# Side-chain swaps in a minibinder against RecX

The target was regulatory protein RecX from Paenalcaligenes, possibly a single domain of it: MDFLSRREHSRLELQRKLQRHSDDLEAINQLLDELQAQNWLCDERFTQSLINRRAHKFGTRRLLQELRQQGIDAQHIDLALEQLQDSEFERALEVWERKFGTAPTDQKSYAKQHRFMASRGFSPDLLRKILDRFNEAI

The starting design was a helical minibinder of 77 residues: QEASRRARRAFLIILRFFRDLARRSGSSSIQRLYRRLARMHGSGKFDPDEAMRIFFEFFAADGEDDDYYYYYDDDDQ

Here is the predicted structure of the unmutated complex.
Amino acid sequence: MDFLSRREHSRLELQRKLQRHSDDLEAINQLLDELQAQNWLCDERFTQSLINRRAHKFGTRRLLQELRQQGIDAQHIDLALEQLQDSEFERALEVWERKFGTAPTDQKSYAKQHRFMASRGFSPDLLRKILDRFNEAI
Amino acid sequence: QEASRRARRAFLIILRFFRDLARRSGSSSIQRLYRRLARMHGSGKFDPDEAMRIFFEFFAADGEDDDYYYYYDDDDQ
């Protein structure tokens, strides 16, 4: 079954794409309801697919923002938050190792690393925790 | 059997939607999508997995804005 080989869409994402071609919201919503009833469209699968694909590059705050932008409701956001928080430090460590791999040597390089990690949506205190772990491994 | 009947009803709703859209649209991609779905319907060989693939393939190919797959590649910097 090739179902998993296709990209998941959120309901809101698909609505936006259909609205480029039609202004008949009633017809669009009837279509979307039928896709959901057939399980061709599922916001829960979209959420997990996005996390599986992007969480090793991005922090919790950014992933939740992306999910909200795609119309995922607050209950599913709360579940995603719990899942993402449990892994955020290890995901941040992997990102840091791939991008830098070495401790900063001065304040300028520390600020560069800090800005990069923040731009990926990681919590602001994670760089210091990463550097503490890095020093223990040495 | 019942899952097959529901999938056929969903397909007819999709087909009707895109038939109506193709009548109003000058978009060649909408016209091609409708023709593919109509060909499946006219063949009498309805395949739900194929119909779903055709439908979602259109939205992947219409990827002017694939915000879900938007990706910063900062690893090269």

The largely helical site on RecX combined nonpolar residues (Leu14, Leu18, Leu31, Leu35, Trp40) with polar and charged ones, including Lys17, Arg20, His21, Glu34 and Gln38. All structures and changes in binding came from computation, with no measurements made. Below, residues belong to the binder unless assigned to the target.

## Helix 1 and its neighbors at the interface

The first design, Ala10Leu in helix 1, was predicted to bind more tightly and became the running best. Alanine had touched target Glu34 and Gln38, while leucine also reached target Leu35 and Trp40. This added nonpolar contact may have helped, although the binder shifted and Ile14 lost those same two partners.

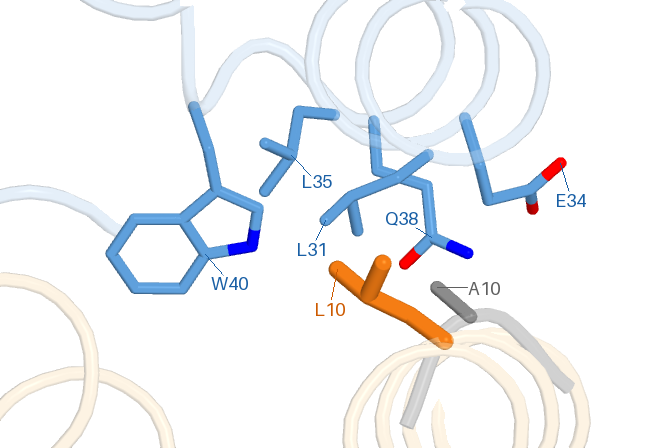
Ala10Leu near target Glu34, Leu35, Gln38 and Trp40, with the old side chain gray, the new one orange and target residues blue. Throughout, dashed lines are the polar contacts of just the one model drawn; some don't hold up in repeat predictions, and the text doesn't count them.

Combining Ala7Lys and Arg9Gln in helix 1 with Ile30Phe in helix 2 gave a design predicted to bind far more weakly. Positions 7 and 30 kept their partners, but glutamine could not maintain Arg9's salt bridge to target Glu34. That loss was one possible cause, though Arg6 took over the pairing.

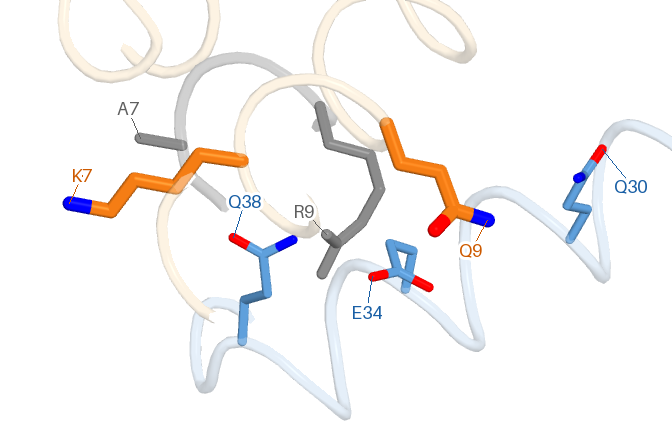
Arg9Gln and Ala7Lys beside target Gln30, Glu34 and Gln38.

With Ile30Val, Met52Glu and Asp62Leu, predicted binding was much weaker. Glu52 in helix 3 gained a salt bridge to target Arg6, but leucine at loop position 62 gave up aspartate's salt bridge to target Arg20 and hydrogen bond to target His21. The losses may have outweighed the gain.

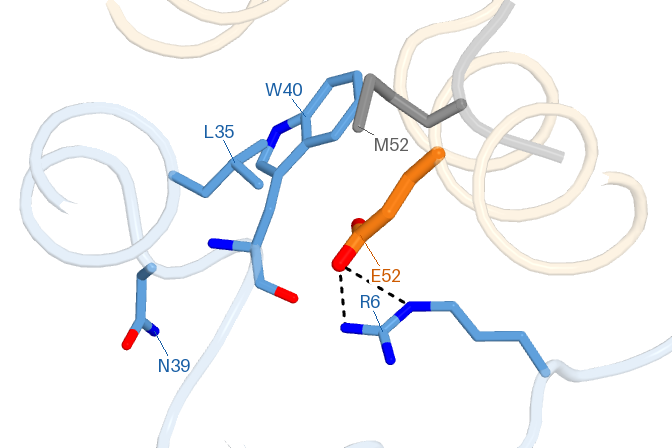
Met52Glu with target Arg6, Leu35 and Trp40.

Leu10Thr alone was predicted to bind more weakly than the running best. The shorter, more polar threonine retained target Glu34, Gln38 and Trp40 but missed target Leu35, while Ile13 and Phe55 left target Leu31. These losses, with little to offset them, may explain the result.

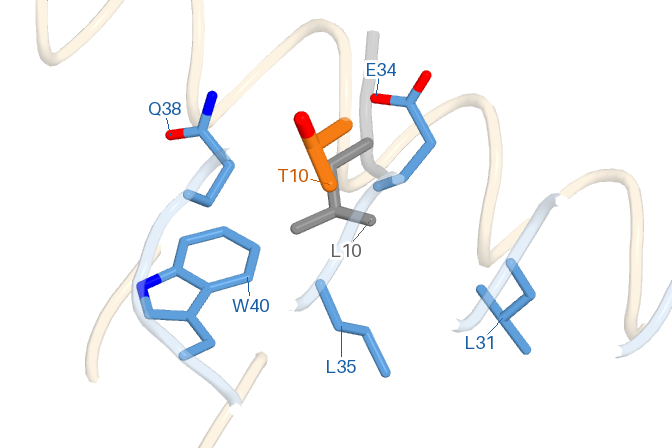
Leu10Thr among target Glu34, Leu35, Gln38 and Trp40.

## Helix 4 and the loop before it

Tyr70Ser in helix 4 left predicted binding essentially unchanged and was not kept. Tyrosine had no lasting target contact in the running best, and serine only grazed target Arg54 and Lys57, so apparently little was at stake.

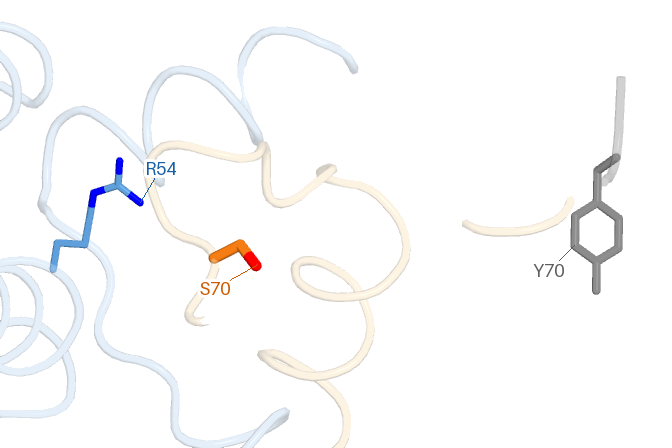
Tyr70Ser near target Arg54, with the old binder overlaid on the new pose.

A design carrying Phe18Tyr, Glu50Ile and Asp62Trp was predicted to bind more weakly. Neither Tyr18 in helix 1 nor Ile50 in helix 3 stayed in touch with the target. Tryptophan lay against target His21 but sacrificed aspartate's polar bonds to target Arg20 and His21, plausibly a poor exchange.

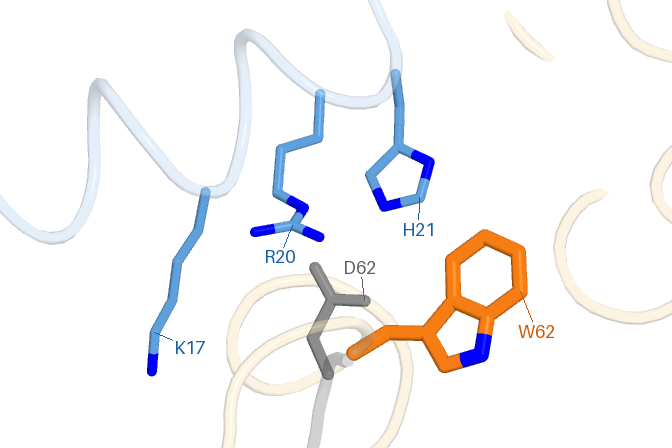
Asp62Trp beside target Lys17, Arg20 and His21.

## The face formed by helices 1 and 3

Together, Arg6Tyr and Leu21Arg in helix 1 and Phe56Tyr in helix 3 weakened predicted binding. Tyr6 kept the backbone hydrogen bond to target Gln38, and Arg21 added a salt bridge to target Asp24. Tyr56 met target His9 and traded packing against target Trp40 for a hydrogen bond to its backbone. Polar groups must shed water to pair, and perhaps these bonds did not repay that cost.

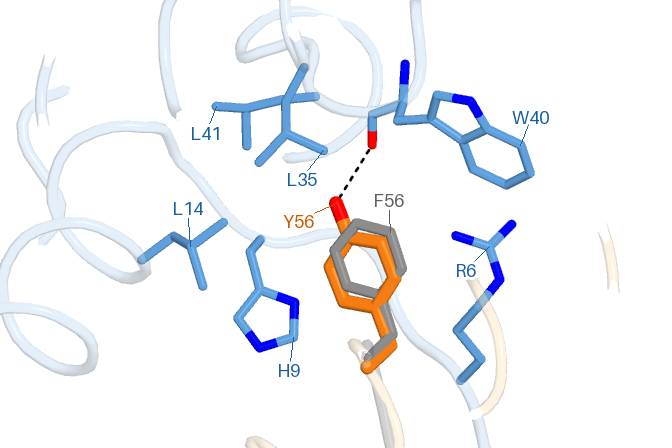
Phe56Tyr with target His9, Leu14 and Trp40.

The design with Arg6Ala, Leu10Lys and Phe18Tyr was expected to bind far more weakly. Although Tyr18 reached target Leu31, position 6 lost its hydrogen bond, and of leucine's partners Lys10 retained only target Gln38. Ile13 and Ile14 also left target Leu31, suggesting a less well seated helix 1.

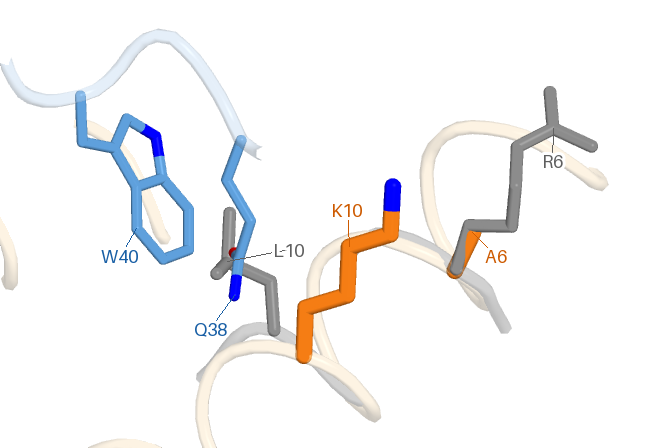
Leu10Lys and Arg6Ala near target Gln38 and Trp40, with the old binder overlaid on the new pose.

Arg9Leu, Leu21Arg and Phe56Leu in combination sharply weakened predicted binding. Arg21 again paired with target Asp24, and the salt bridge to target Glu34 passed from position 9 to Arg6. Leu56 still touched target Trp40, but neighboring Phe55 lost target Leu14 and Leu31, so the nonpolar face may have loosened.

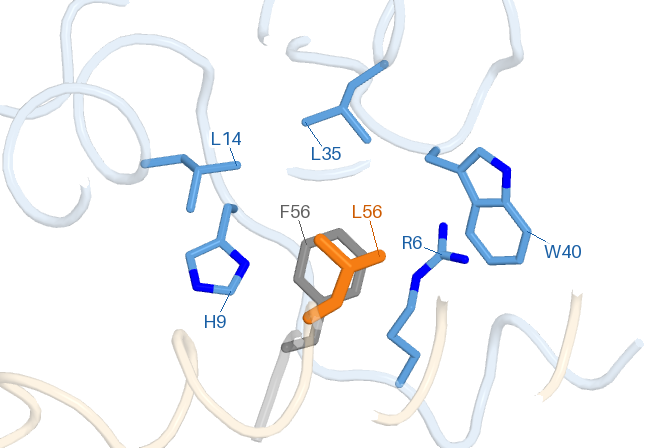
Phe56Leu near target His9, Leu14, Leu35 and Trp40.

The single swap Arg6Lys was predicted to bind about as tightly as the running best and was not kept. The hydrogen bond to target Gln38 persisted, probably because it came from the backbone, which lysine supplied equally well.

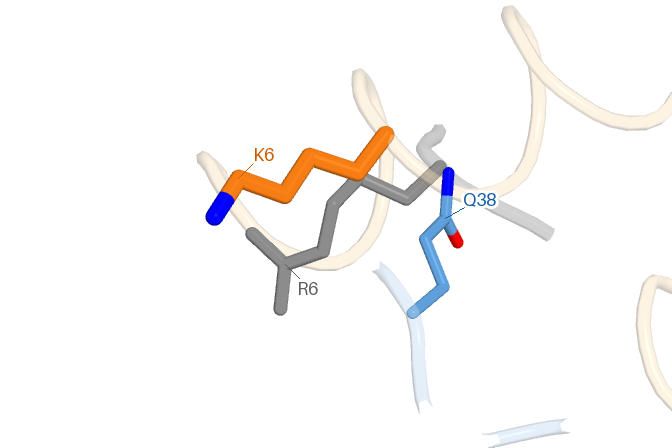
Arg6Lys beside target Gln38.

## Polar contacts and the surrounding helices

A design combining Leu10Asp, Asp62Glu and Tyr72Ser was predicted to bind more tightly, and all three swaps passed into the running best. Glutamate, one carbon longer than aspartate, kept the bonds to target Arg20 and His21 and also rested against that histidine. Position 72 in helix 4 had no persistent partner either way. Asp10 exchanged leucine's packing for a backbone hydrogen bond to target Gln38, while in the shifted pose Ile14 picked up target Leu35 and Gln38. A nonpolar residue at position 10 thus appeared dispensable, though no single swap could be credited.

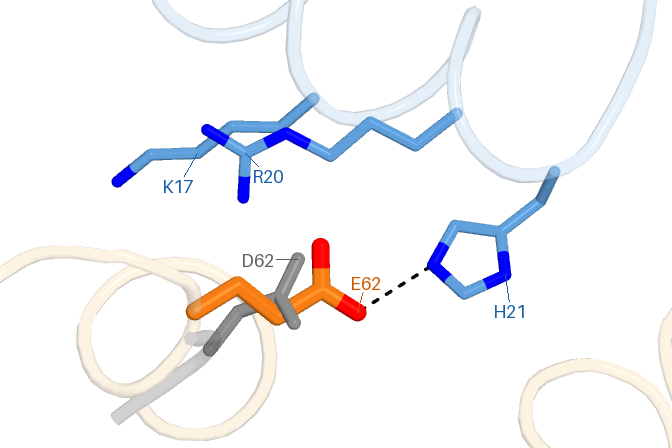
Asp62Glu with target Lys17, Arg20 and His21.

Against this new running best, Asp10Thr, Phe56Trp and Glu62Leu gave far weaker predicted binding. Thr10 hydrogen-bonded to target Glu34, and Trp56 exchanged target Arg6 for target Leu14. Leu62 still touched target His21 but lost all of glutamate's polar bonds, a plausible cost shared with the earlier designs lacking an acid there.

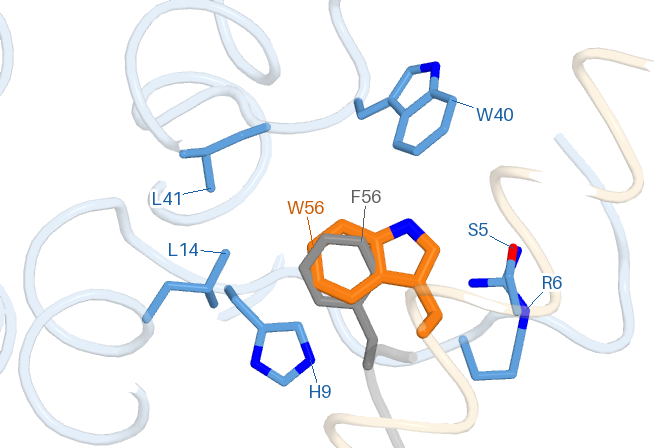
Phe56Trp among target Arg6, His9, Leu14 and Trp40.

Met40Ile in helix 2 was predicted to bind more weakly. Neither residue made lasting contact with the target, so direct contacts did not explain the result. Branched close to the backbone, isoleucine might have disturbed the binder's own fold.

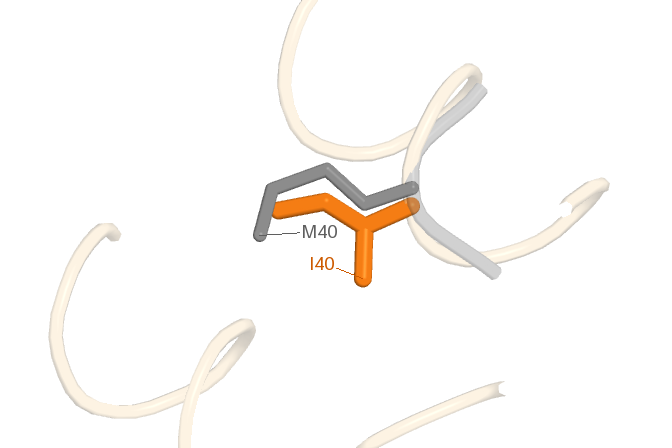
Met40Ile, with no target residue close enough to be drawn.

## Along helix 3

With Phe59Val alone, the binder was expected to bind far more weakly. Phenylalanine had lain against target Leu14, Lys17 and Leu18. Valine kept the backbone hydrogen bond to target Lys17 and touched target His9 but lost target Leu18, probably being too small to fill the space.

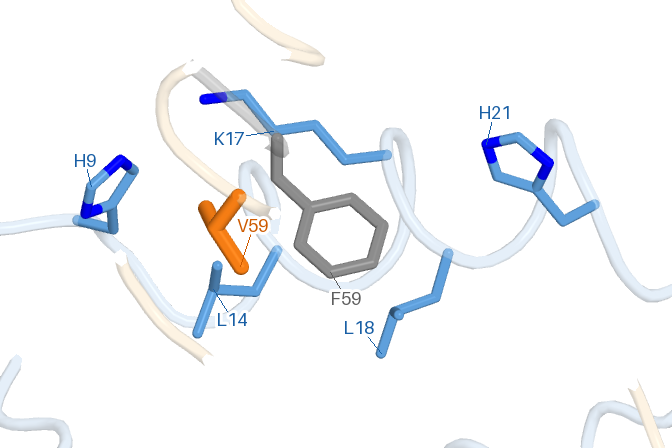
Phe59Val near target His9, Leu14, Lys17 and Leu18.

Phe59Tyr also made predicted binding much weaker. Tyrosine met target His9 and Glu13, losing both target Leu18 and the backbone hydrogen bond to target Lys17. An aromatic ring was apparently not enough, and the added hydroxyl may have suited the leucine surface poorly.

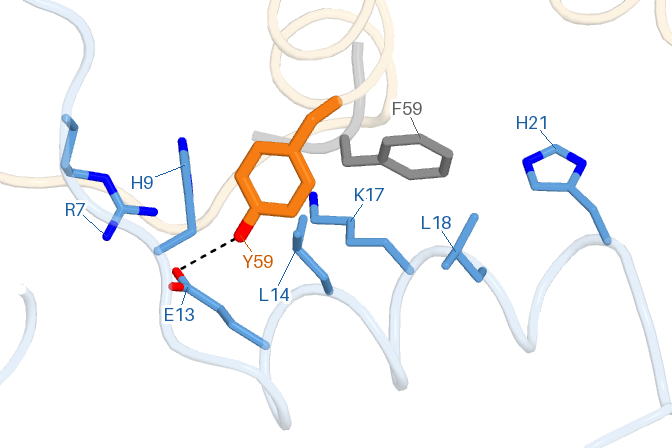
Phe59Tyr with target His9, Glu13, Leu14, Lys17 and Leu18.

The design with Asp10Thr, Glu50Ala and Met52Gln was predicted to bind more weakly. Position 50 still lacked a regular partner, and the more polar Gln52 remained against target Trp40. Thr10 again bonded to target Glu34, while Phe17 left target Gln30 and Glu34 for target Leu18. Either this rearrangement or the added polarity beside the tryptophan could have been responsible.

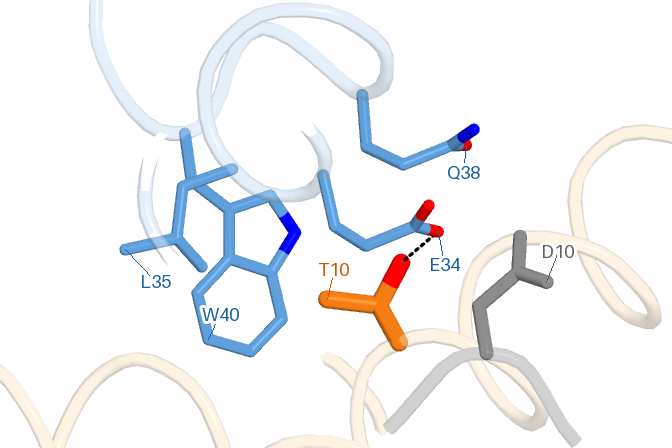
Asp10Thr near target Glu34 and Gln38, with the old binder overlaid on the new pose.

## The whole interface

The best design overall differed from the start by Ala10Asp, Asp62Glu and Tyr72Ser. It was predicted to bind far more tightly than the starting design, through a confidently modelled interface.

Its sequence was: QEASRRARRDFLIILRFFRDLARRSGSSSIQRLYRRLARMHGSGKFDPDEAMRIFFEFFAAEGEDDDYYYYSDDDDQ

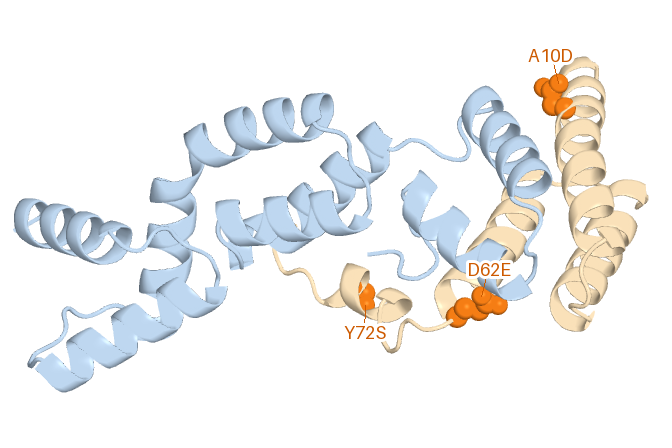
The final complex, with the target pale blue, the binder pale orange and the side chains that differ from the start as orange spheres.

Against RecX, the predictions favored a nonpolar face flanked by polar contacts. Ile14, Phe17, Phe18 and Phe55 together covered target Leu31 and Leu35, while Met52 and Phe56 lay against target Trp40. The clearest preference was for phenylalanine at position 59, against target Leu14, Lys17 and Leu18. An acid at position 62, facing target Arg20 and His21, also appeared favored, though it was changed only alongside other swaps. Position 10 depended on context: leucine outdid alanine and threonine, yet the best design carried aspartate.

The predictions argued against valine or tyrosine at position 59 and isoleucine at position 40. Less certainly, because the swaps came in groups, they favored keeping Met52 and Phe56 and avoiding nonpolar side chains at position 62.